The target is the predicted NAD-binding component of a Kef-type K+ transport system from Pelotomaculum: MALVSLKPASVAFVQTLIEERDINLNLEELSLSEKSPIVGKELRESRIREKFGVLVLAIKRGEESIINPEPVEKLMAGDLLIVCGTAENLTSLEKVAAGE

The starting binder is an antibody Fv: VH: DVQLQESGPSLVKPSQTLSLTCSVTGDSIADGIWSWIRKFPGNRLEYMGYVLSEESTDYNPSLKSRISITRDTSKNQYYLDLNSVTTEDTATYYCANEELEYWGQGTLVTVSA VL: DIVLTQSPATLSVTPGNSVSLSCRASQSVYFPLHWYQQKSHESPRLLIKAASTRMSGIPSRFSGSGSGTDFTLSINSVETEDFGMYFCQQDYTFPQTFGGGTKLEIK

The two are predicted to dock like this:
Amino acid sequence: MALVSLKPASVAFVQTLIEERDINLNLEELSLSEKSPIVGKELRESRIREKFGVLVLAIKRGEESIINPEPVEKLMAGDLLIVCGTAENLTSLEKVAAGE
Amino acid sequence: DVQLQESGPSLVKPSQTLSLTCSVTGDSIADGIWSWIRKFPGNRLEYMGYVLSEESTDYNPSLKSRISITRDTSKNQYYLDLNSVTTEDTATYYCANEELEYWGQGTLVTVSA
Amino acid sequence: DIVLTQSPATLSVTPGNSVSLSCRASQSVYFPLHWYQQKSHESPRLLIKAASTRMSGIPSRFSGSGSGTDFTLSINSVETEDFGMYFCQQDYTFPQTFGGGTKLEIK
């Protein structure tokens, strides 16, 4: 119950800080398609931060949420990535996540 | 101070397997992603692939059926095997870290009869 | 694969003058575009990562700019030690690809 209670508030709080700091960062959810080349890779192997300039804050997998996922966490088809980055950077990751 | 050093034969006959070793000092290979790159005559560079673990590797599609990159963490070494070589595989081979910031000195491998 | 086209292929310059090297991508690579220097008989040396971030130990006369498809490496007041090959590399999609290089030589 505590995790459920914190998630909506935590998301809203982070979004507010991003907007108030006058920085061009967005908080988004990105779904991993089974066609994505990063499915089956560890988070560190995907190099999402380095390649796309995007921070992965959490992975929502079914009913489970993996907060601050470990570098060894494997990405799975259907994962919902909770990510933070500029609109341009998020767009670049979204293309890869969709398998395009 | 990470250092990488390639070793292996400088001459390989066509149809044989080219096998190279990268010895890493100053860091453990167990926690990183490690790459092979080659440079052809005429200054064309090609990223060949990487190894993270036995189950976490990826290879340039141009080499996919011929290449294998493996590691031995007890020796702090990783390896390149390139099967069925031709003269077109003549190149200088480099090992490098994930970010391609630290490179070995390179080893020229000539494929000829 | 993403094709990187570098121009010019050869750039002759008198030491002390400034130059710009161009790298154009066949599709947007956003910002993970890196620049390397390679001198004769040496391995590549990473100069600039992510279009504009100069690596530690790289002289301030080197700078990078651009995003998307068009990128530039600038060398302000070229020194004799700067002559050699320069390569750009995209790190946006696997496999990473490199440009064909620009040779910087003394005029």

Numbering runs sequentially along each chain. H: and L: mark the binder's heavy and light chains, and target residues have no prefix. Every complex here is a computed model, and every outcome a prediction rather than a measurement.

The site combines charged residues (K41, R44, E45, R47, E50, K51) with a less polar patch around F52. Initially, CDR-H2 meets K41, R44 and E45, H:E98 and L:D91 form salt bridges with R47, and light-chain tyrosines cover F52 and S92. Each candidate is built from and compared with the template, the best design so far.

## Candidate 1

P to I at position L:32 is predicted to be beneficial. This CDR-L1 residue shifts its contact from K51 to F52, while L:D91 and L:Y92 gain backbone hydrogen bonds to K51. Isoleucine suits an aromatic neighbour, and removing proline may let the loops settle. This becomes the template.

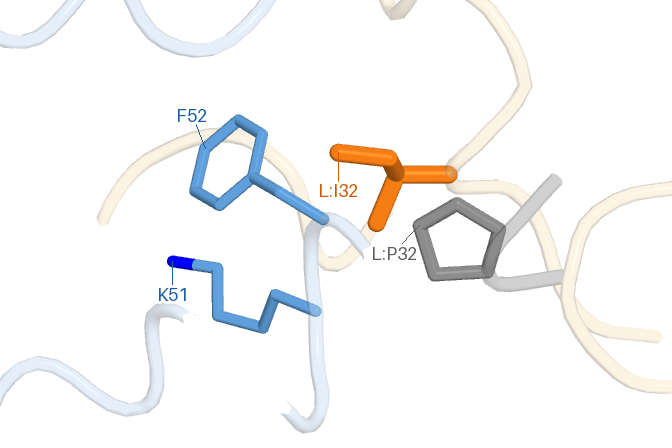
P to I at position L:32 beside K51 and F52, with the old side chain gray, the new one orange and target residues blue. Throughout, dashed lines are the polar contacts of just the one model drawn; the text counts only contacts that most of the models share.

## Candidate 2

S to I at position H:56 is expected to hurt badly. The CDR-H2 serine only grazes E42 and E45, and the mutant cannot be placed reliably. Such light contacts explain little, though a bulky hydrophobe may fit poorly beside two carboxylates.

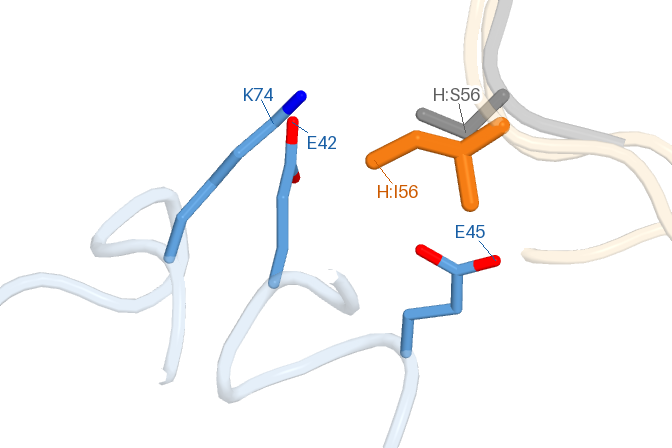
S to I at position H:56, overlaid on the template's pose near E42, E45 and K74.

## Candidate 3

Y to G at position L:30, I to V at L:32, D to E at L:91 and Y to E at L:92 are predicted to be strongly deleterious together. No dependable pose emerges. Losing both rings plausibly uncovers F52, S92, K95 and V96, but no mutation is isolated.

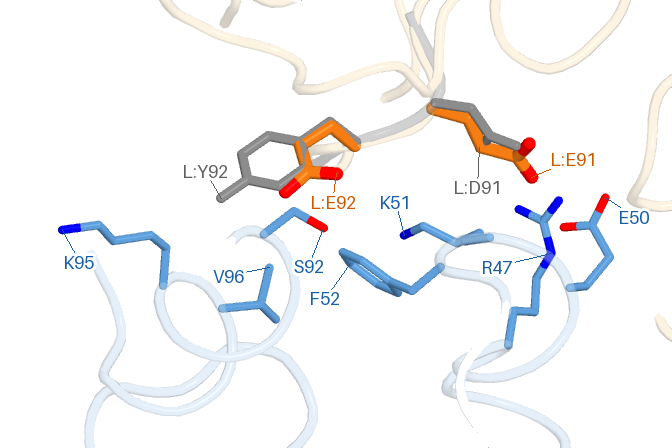
Y to E at L:92 and D to E at L:91, overlaid on the template's pose near R47, K51 and F52.

## Candidate 4

Combining S to A at position H:53, D to E at H:58, D to N at L:91 and Q to F at L:96 is expected to hurt greatly. The binder's placement becomes uncertain. Asparagine cannot keep the salt bridge from L:D91 to R47, and a longer acid at H:58 may disturb its pairing with K41.

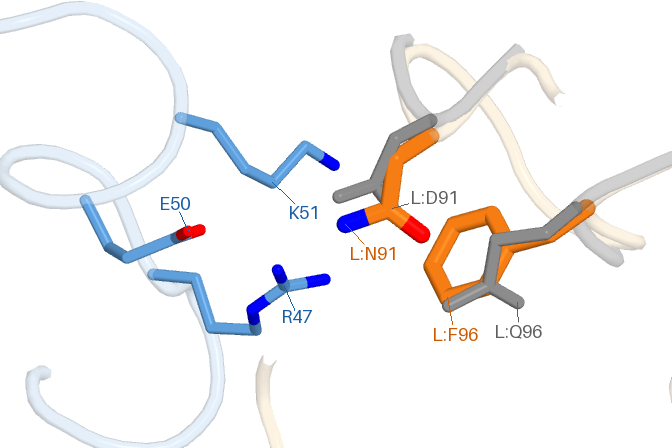
D to N at L:91 and Q to F at L:96, overlaid on the template's pose near R47, E50 and K51.

## Candidate 5

A to T at position H:30, E to D at H:98, F to N at L:31 and L to F at L:33 are predicted to be roughly neutral. The shorter H:D98 loses the R47 salt bridge, and L:31 leaves E88. New contacts from H:I33 to E45 and L:I32 to K51 may compensate. The template stays.

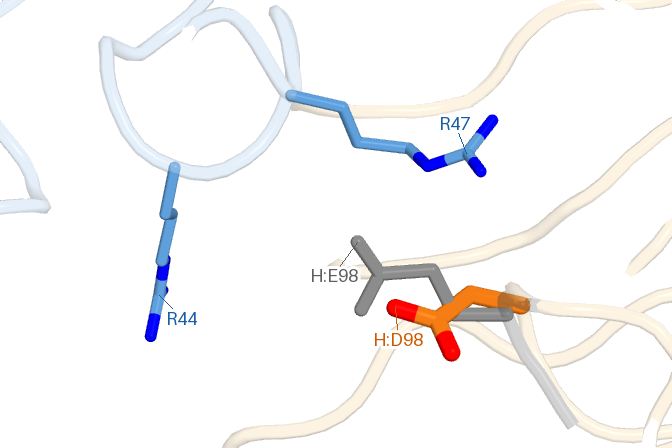
E to D at position H:98 beside R44 and R47.

## Candidate 6

Y to D at position H:50, K to S at L:49, D to Q at L:91 and Y to D at L:92 are expected to hurt severely. They remove side chains that hydrogen-bond to K41 and E45, pair with R47 and cover F52. Any of these losses could explain why the model finds no convincing arrangement.

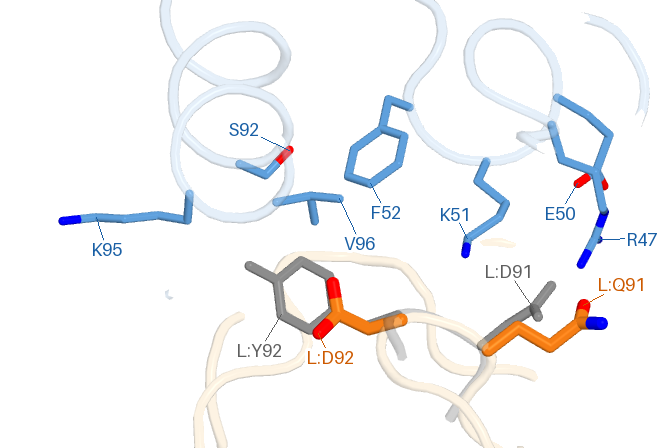
Y to D at L:92 and D to Q at L:91, overlaid on the template's pose near R47, F52 and V96.

## Candidate 7

With D to Q at position H:31, L to N at H:52, E to M at H:98 and Y to L at L:92, the prediction is strongly deleterious. The new contacts are uncertain. Methionine cannot form the R47 salt bridge, and leucine may cover F52 and V96 less well than tyrosine.

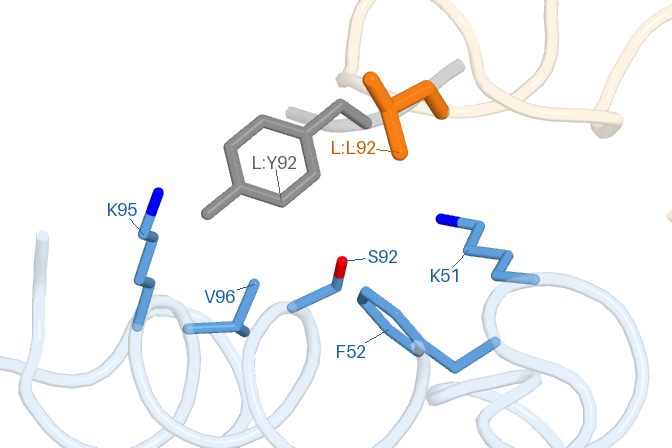
Y to L at position L:92 beside K51, F52 and V96.

## Candidate 8

E to R at position H:98 is expected to hurt. This CDR-H3 residue still lies against R47, but a salt bridge gives way to neighbouring positive charges, so repulsion is the likely cost.

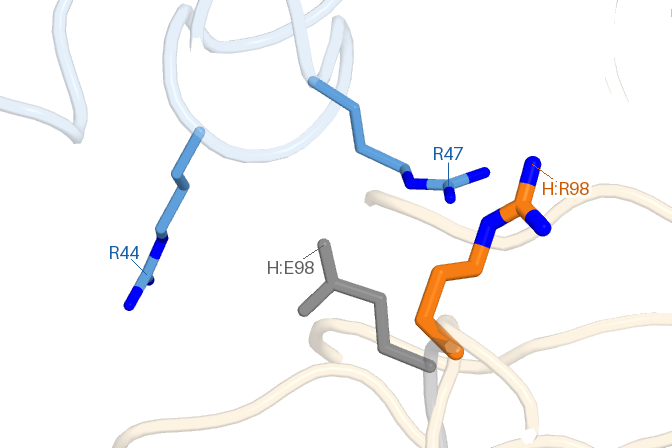
E to R at position H:98 beside R44 and R47.

## Candidate 9

L to A at position H:52, S to N at H:53, F to P at L:31 and I to L at L:32 are predicted to be deleterious. H:N53 gains a hydrogen bond to E42, and H:I33 meets R44 and E45. The losses apparently weigh more: H:52 gives up its close packing, L:31 leaves E88, L:Y30 leaves S92, and L:32 trades F52 for K51.

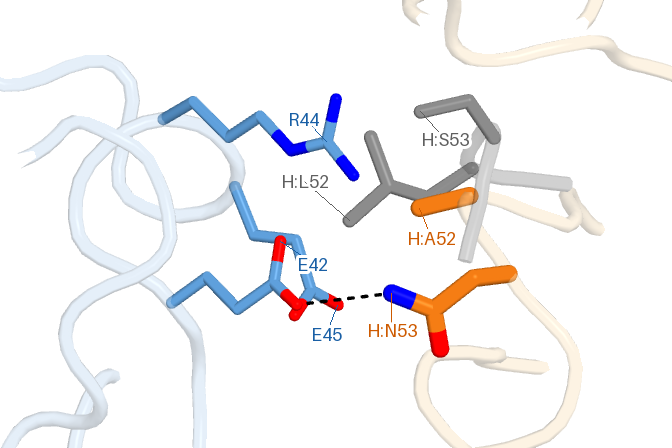
L to A at H:52 and S to N at H:53 beside E42, R44 and E45.

## Candidate 10

On its own, L to A at position H:52 is expected to hurt. Leucine rests against R44 and E45, whereas alanine keeps only E45, and H:Y50 loses its hydrogen bond to K41. Added contact between H:I33 and E45 seems insufficient to compensate in this template.

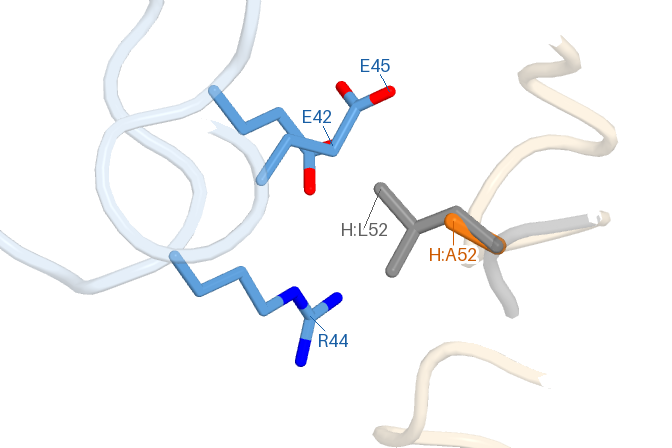
L to A at position H:52 beside E42, R44 and E45.

## Candidate 11

Y to N at position H:50, S to W at H:53, E to R at H:99 and F to Y at L:31 are predicted to be highly deleterious. No reliable complex results. Arginine might relieve the repulsion between H:E99 and E50, but R47 is also nearby, and the short H:N50 probably cannot reproduce tyrosine's bonds to K41 and E45.

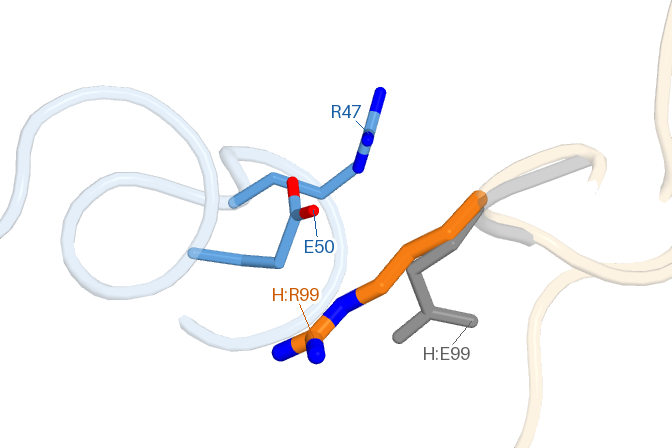
E to R at position H:99, overlaid on the template's pose near R47 and E50.

## Candidate 12

Changing Y to N at position L:30 is expected to hurt. Tyrosine lies along S92 and K95, while asparagine merely brushes N89 and S92. L:F31 also loses E88 and L:I32 loses F52, suggesting that the ring helps seat CDR-L1.

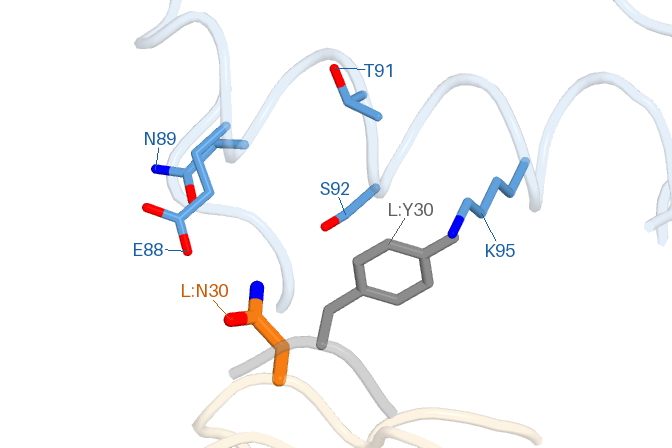
Y to N at position L:30 beside E88, N89, S92 and K95.

## Candidate 13

L to A at position H:52, E to Y at H:98, F to N at L:31 and P to N at L:95 are predicted to be beneficial. H:Y98 gives up the salt bridge but stays against R47, and now contacts E45 and hydrogen-bonds to its backbone. H:A52 makes a backbone hydrogen bond with R44, and H:I33 closes onto R44 and E45.

These gains may outweigh the hydrogen bonds lost from H:Y50 to K41 and L:Y92 to K51. Alanine alone is unfavorable, so its companions probably offset or alter its effect. All four mutations enter the template.

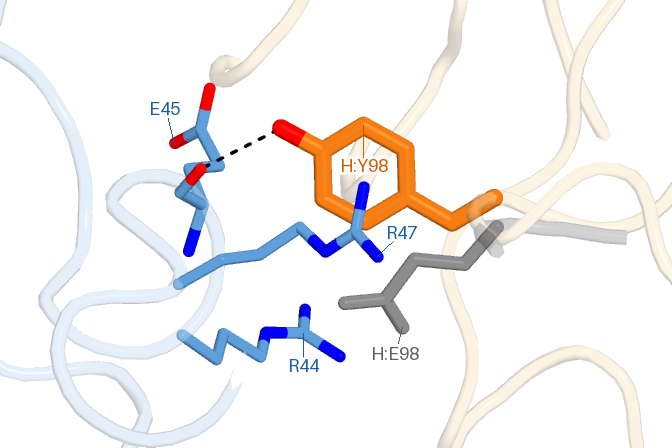
E to Y at position H:98 beside R44, E45 and R47.

## Candidate 14

Together, I to L at position H:33, T to S at H:57, D to Y at H:58 and E to D at H:99 are expected to help. Where glutamate hardly reaches R47, H:D99 forms a salt bridge, while L:D91 loses its own. H:Y98 moves from E45 to hydrogen-bond with K51, H:L33 retains R44 and E45, and H:58 surrenders its bridge to K41. The rearranged CDR-H3 contacts may account for the gain, though no mutation is tested alone. All four carry forward.

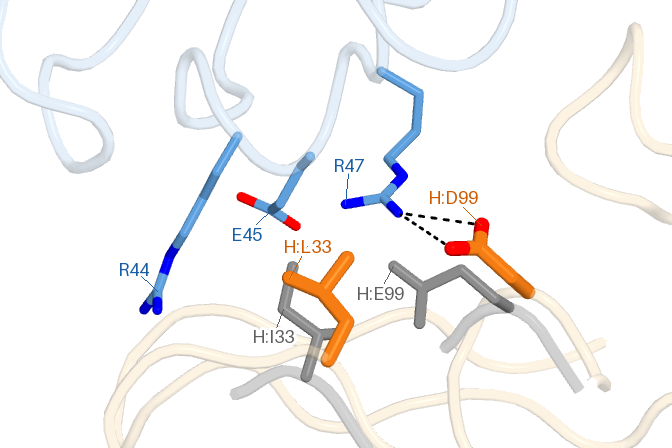
I to L at H:33 and E to D at H:99 beside R44, E45 and R47.

## Candidate 15

Y to F at position H:50 is predicted to be strongly deleterious. Only a hydroxyl is removed, yet the binder no longer has a well-defined position. Its hydrogen bond to E45 therefore appears central.

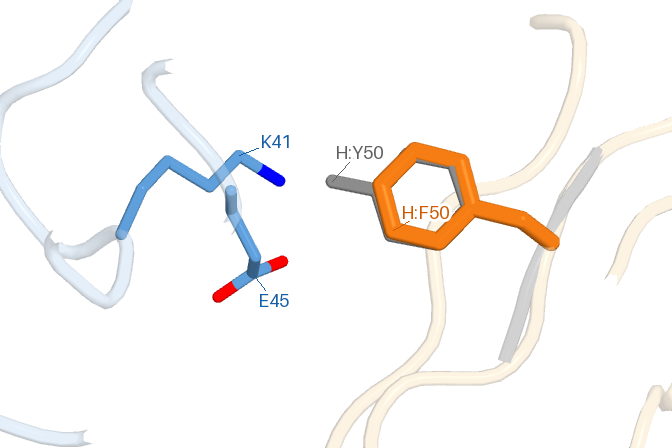
Y to F at position H:50, overlaid on the template's pose near K41 and E45.

## Candidate 16

S to D at position H:56, D to E at H:99, Y to L at L:92 and F to R at L:94 are expected to hurt considerably. The pose is unresolved, but charge offers possible reasons. An acid replaces the serine now hydrogen-bonded to E42, and a cation replaces the ring resting on P37, I38 and the positive K41.

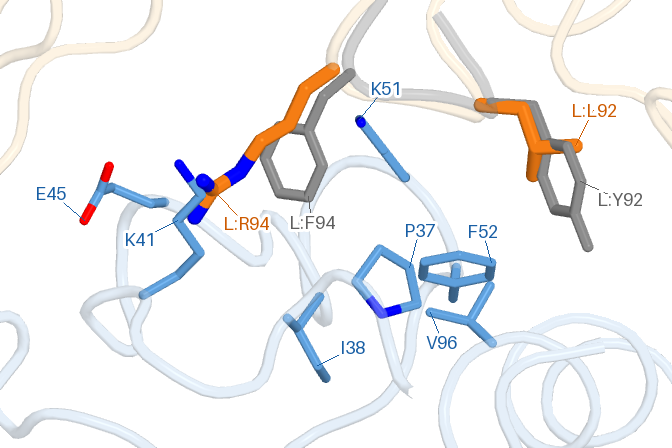
F to R at L:94 and Y to L at L:92, overlaid on the template's pose near P37, I38, K41 and F52.

## Candidate 17

For D to S at position H:31, Y to V at H:50, S to A at H:57 and Y to L at H:58, the prediction is highly deleterious. No trustworthy placement is found. Of the replaced residues, only H:Y50 engages the target closely, making its lost E45 bond the leading suspect.

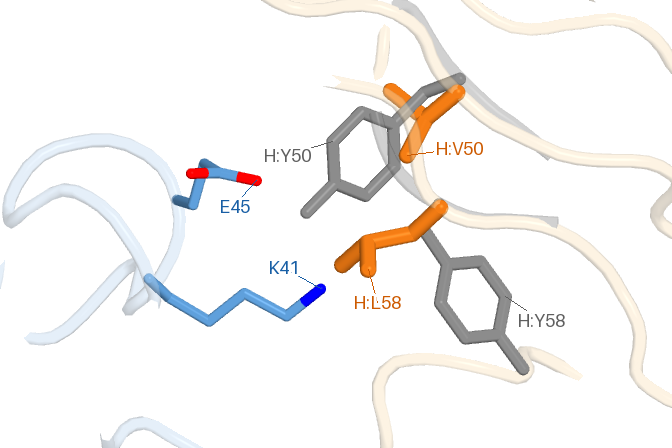
Y to L at H:58 and Y to V at H:50, overlaid on the template's pose near K41 and E45.

## The final design

Candidate 14, which also carries the mutations of candidates 1 and 13, is the best overall and is predicted to be far better than the start: VH: DVQLQESGPSLVKPSQTLSLTCSVTGDSIADGLWSWIRKFPGNRLEYMGYVASEESSYYNPSLKSRISITRDTSKNQYYLDLNSVTTEDTATYYCANYDLEYWGQGTLVTVSA VL: DIVLTQSPATLSVTPGNSVSLSCRASQSVYNILHWYQQKSHESPRLLIKAASTRMSGIPSRFSGSGSGTDFTLSINSVETEDFGMYFCQQDYTFNQTFGGGTKLEIK

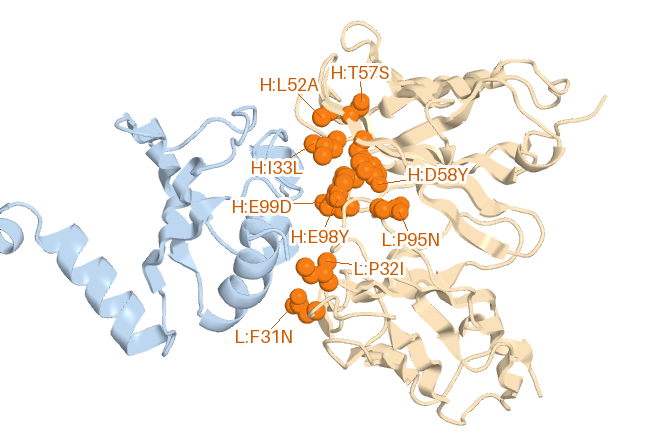
The final complex, with the target pale blue, the binder pale orange and side chains that differ from the start as orange spheres.

Along the charged stretch, the predictions favor tyrosine at H:50 to hydrogen-bond with E45, a small polar serine at H:56 beside E42, and an aliphatic H:33 against R44 and E45. The best combination pairs tyrosine at H:98 with aspartate at H:99 around R47, and accommodates alanine at H:52.

On the light chain, they favor broad hydrophobic contact: tyrosine at L:30 on S92 and isoleucine at L:32 on F52. Aromatics at L:92, over F52 and V96, and at L:94, over P37 and I38, also look worth keeping, although that evidence comes from combined mutations. The models argue against removing the H:50 hydroxyl, placing a bulky hydrophobe at H:56, facing R47 with a positive charge at H:98, or stripping away these light-chain rings.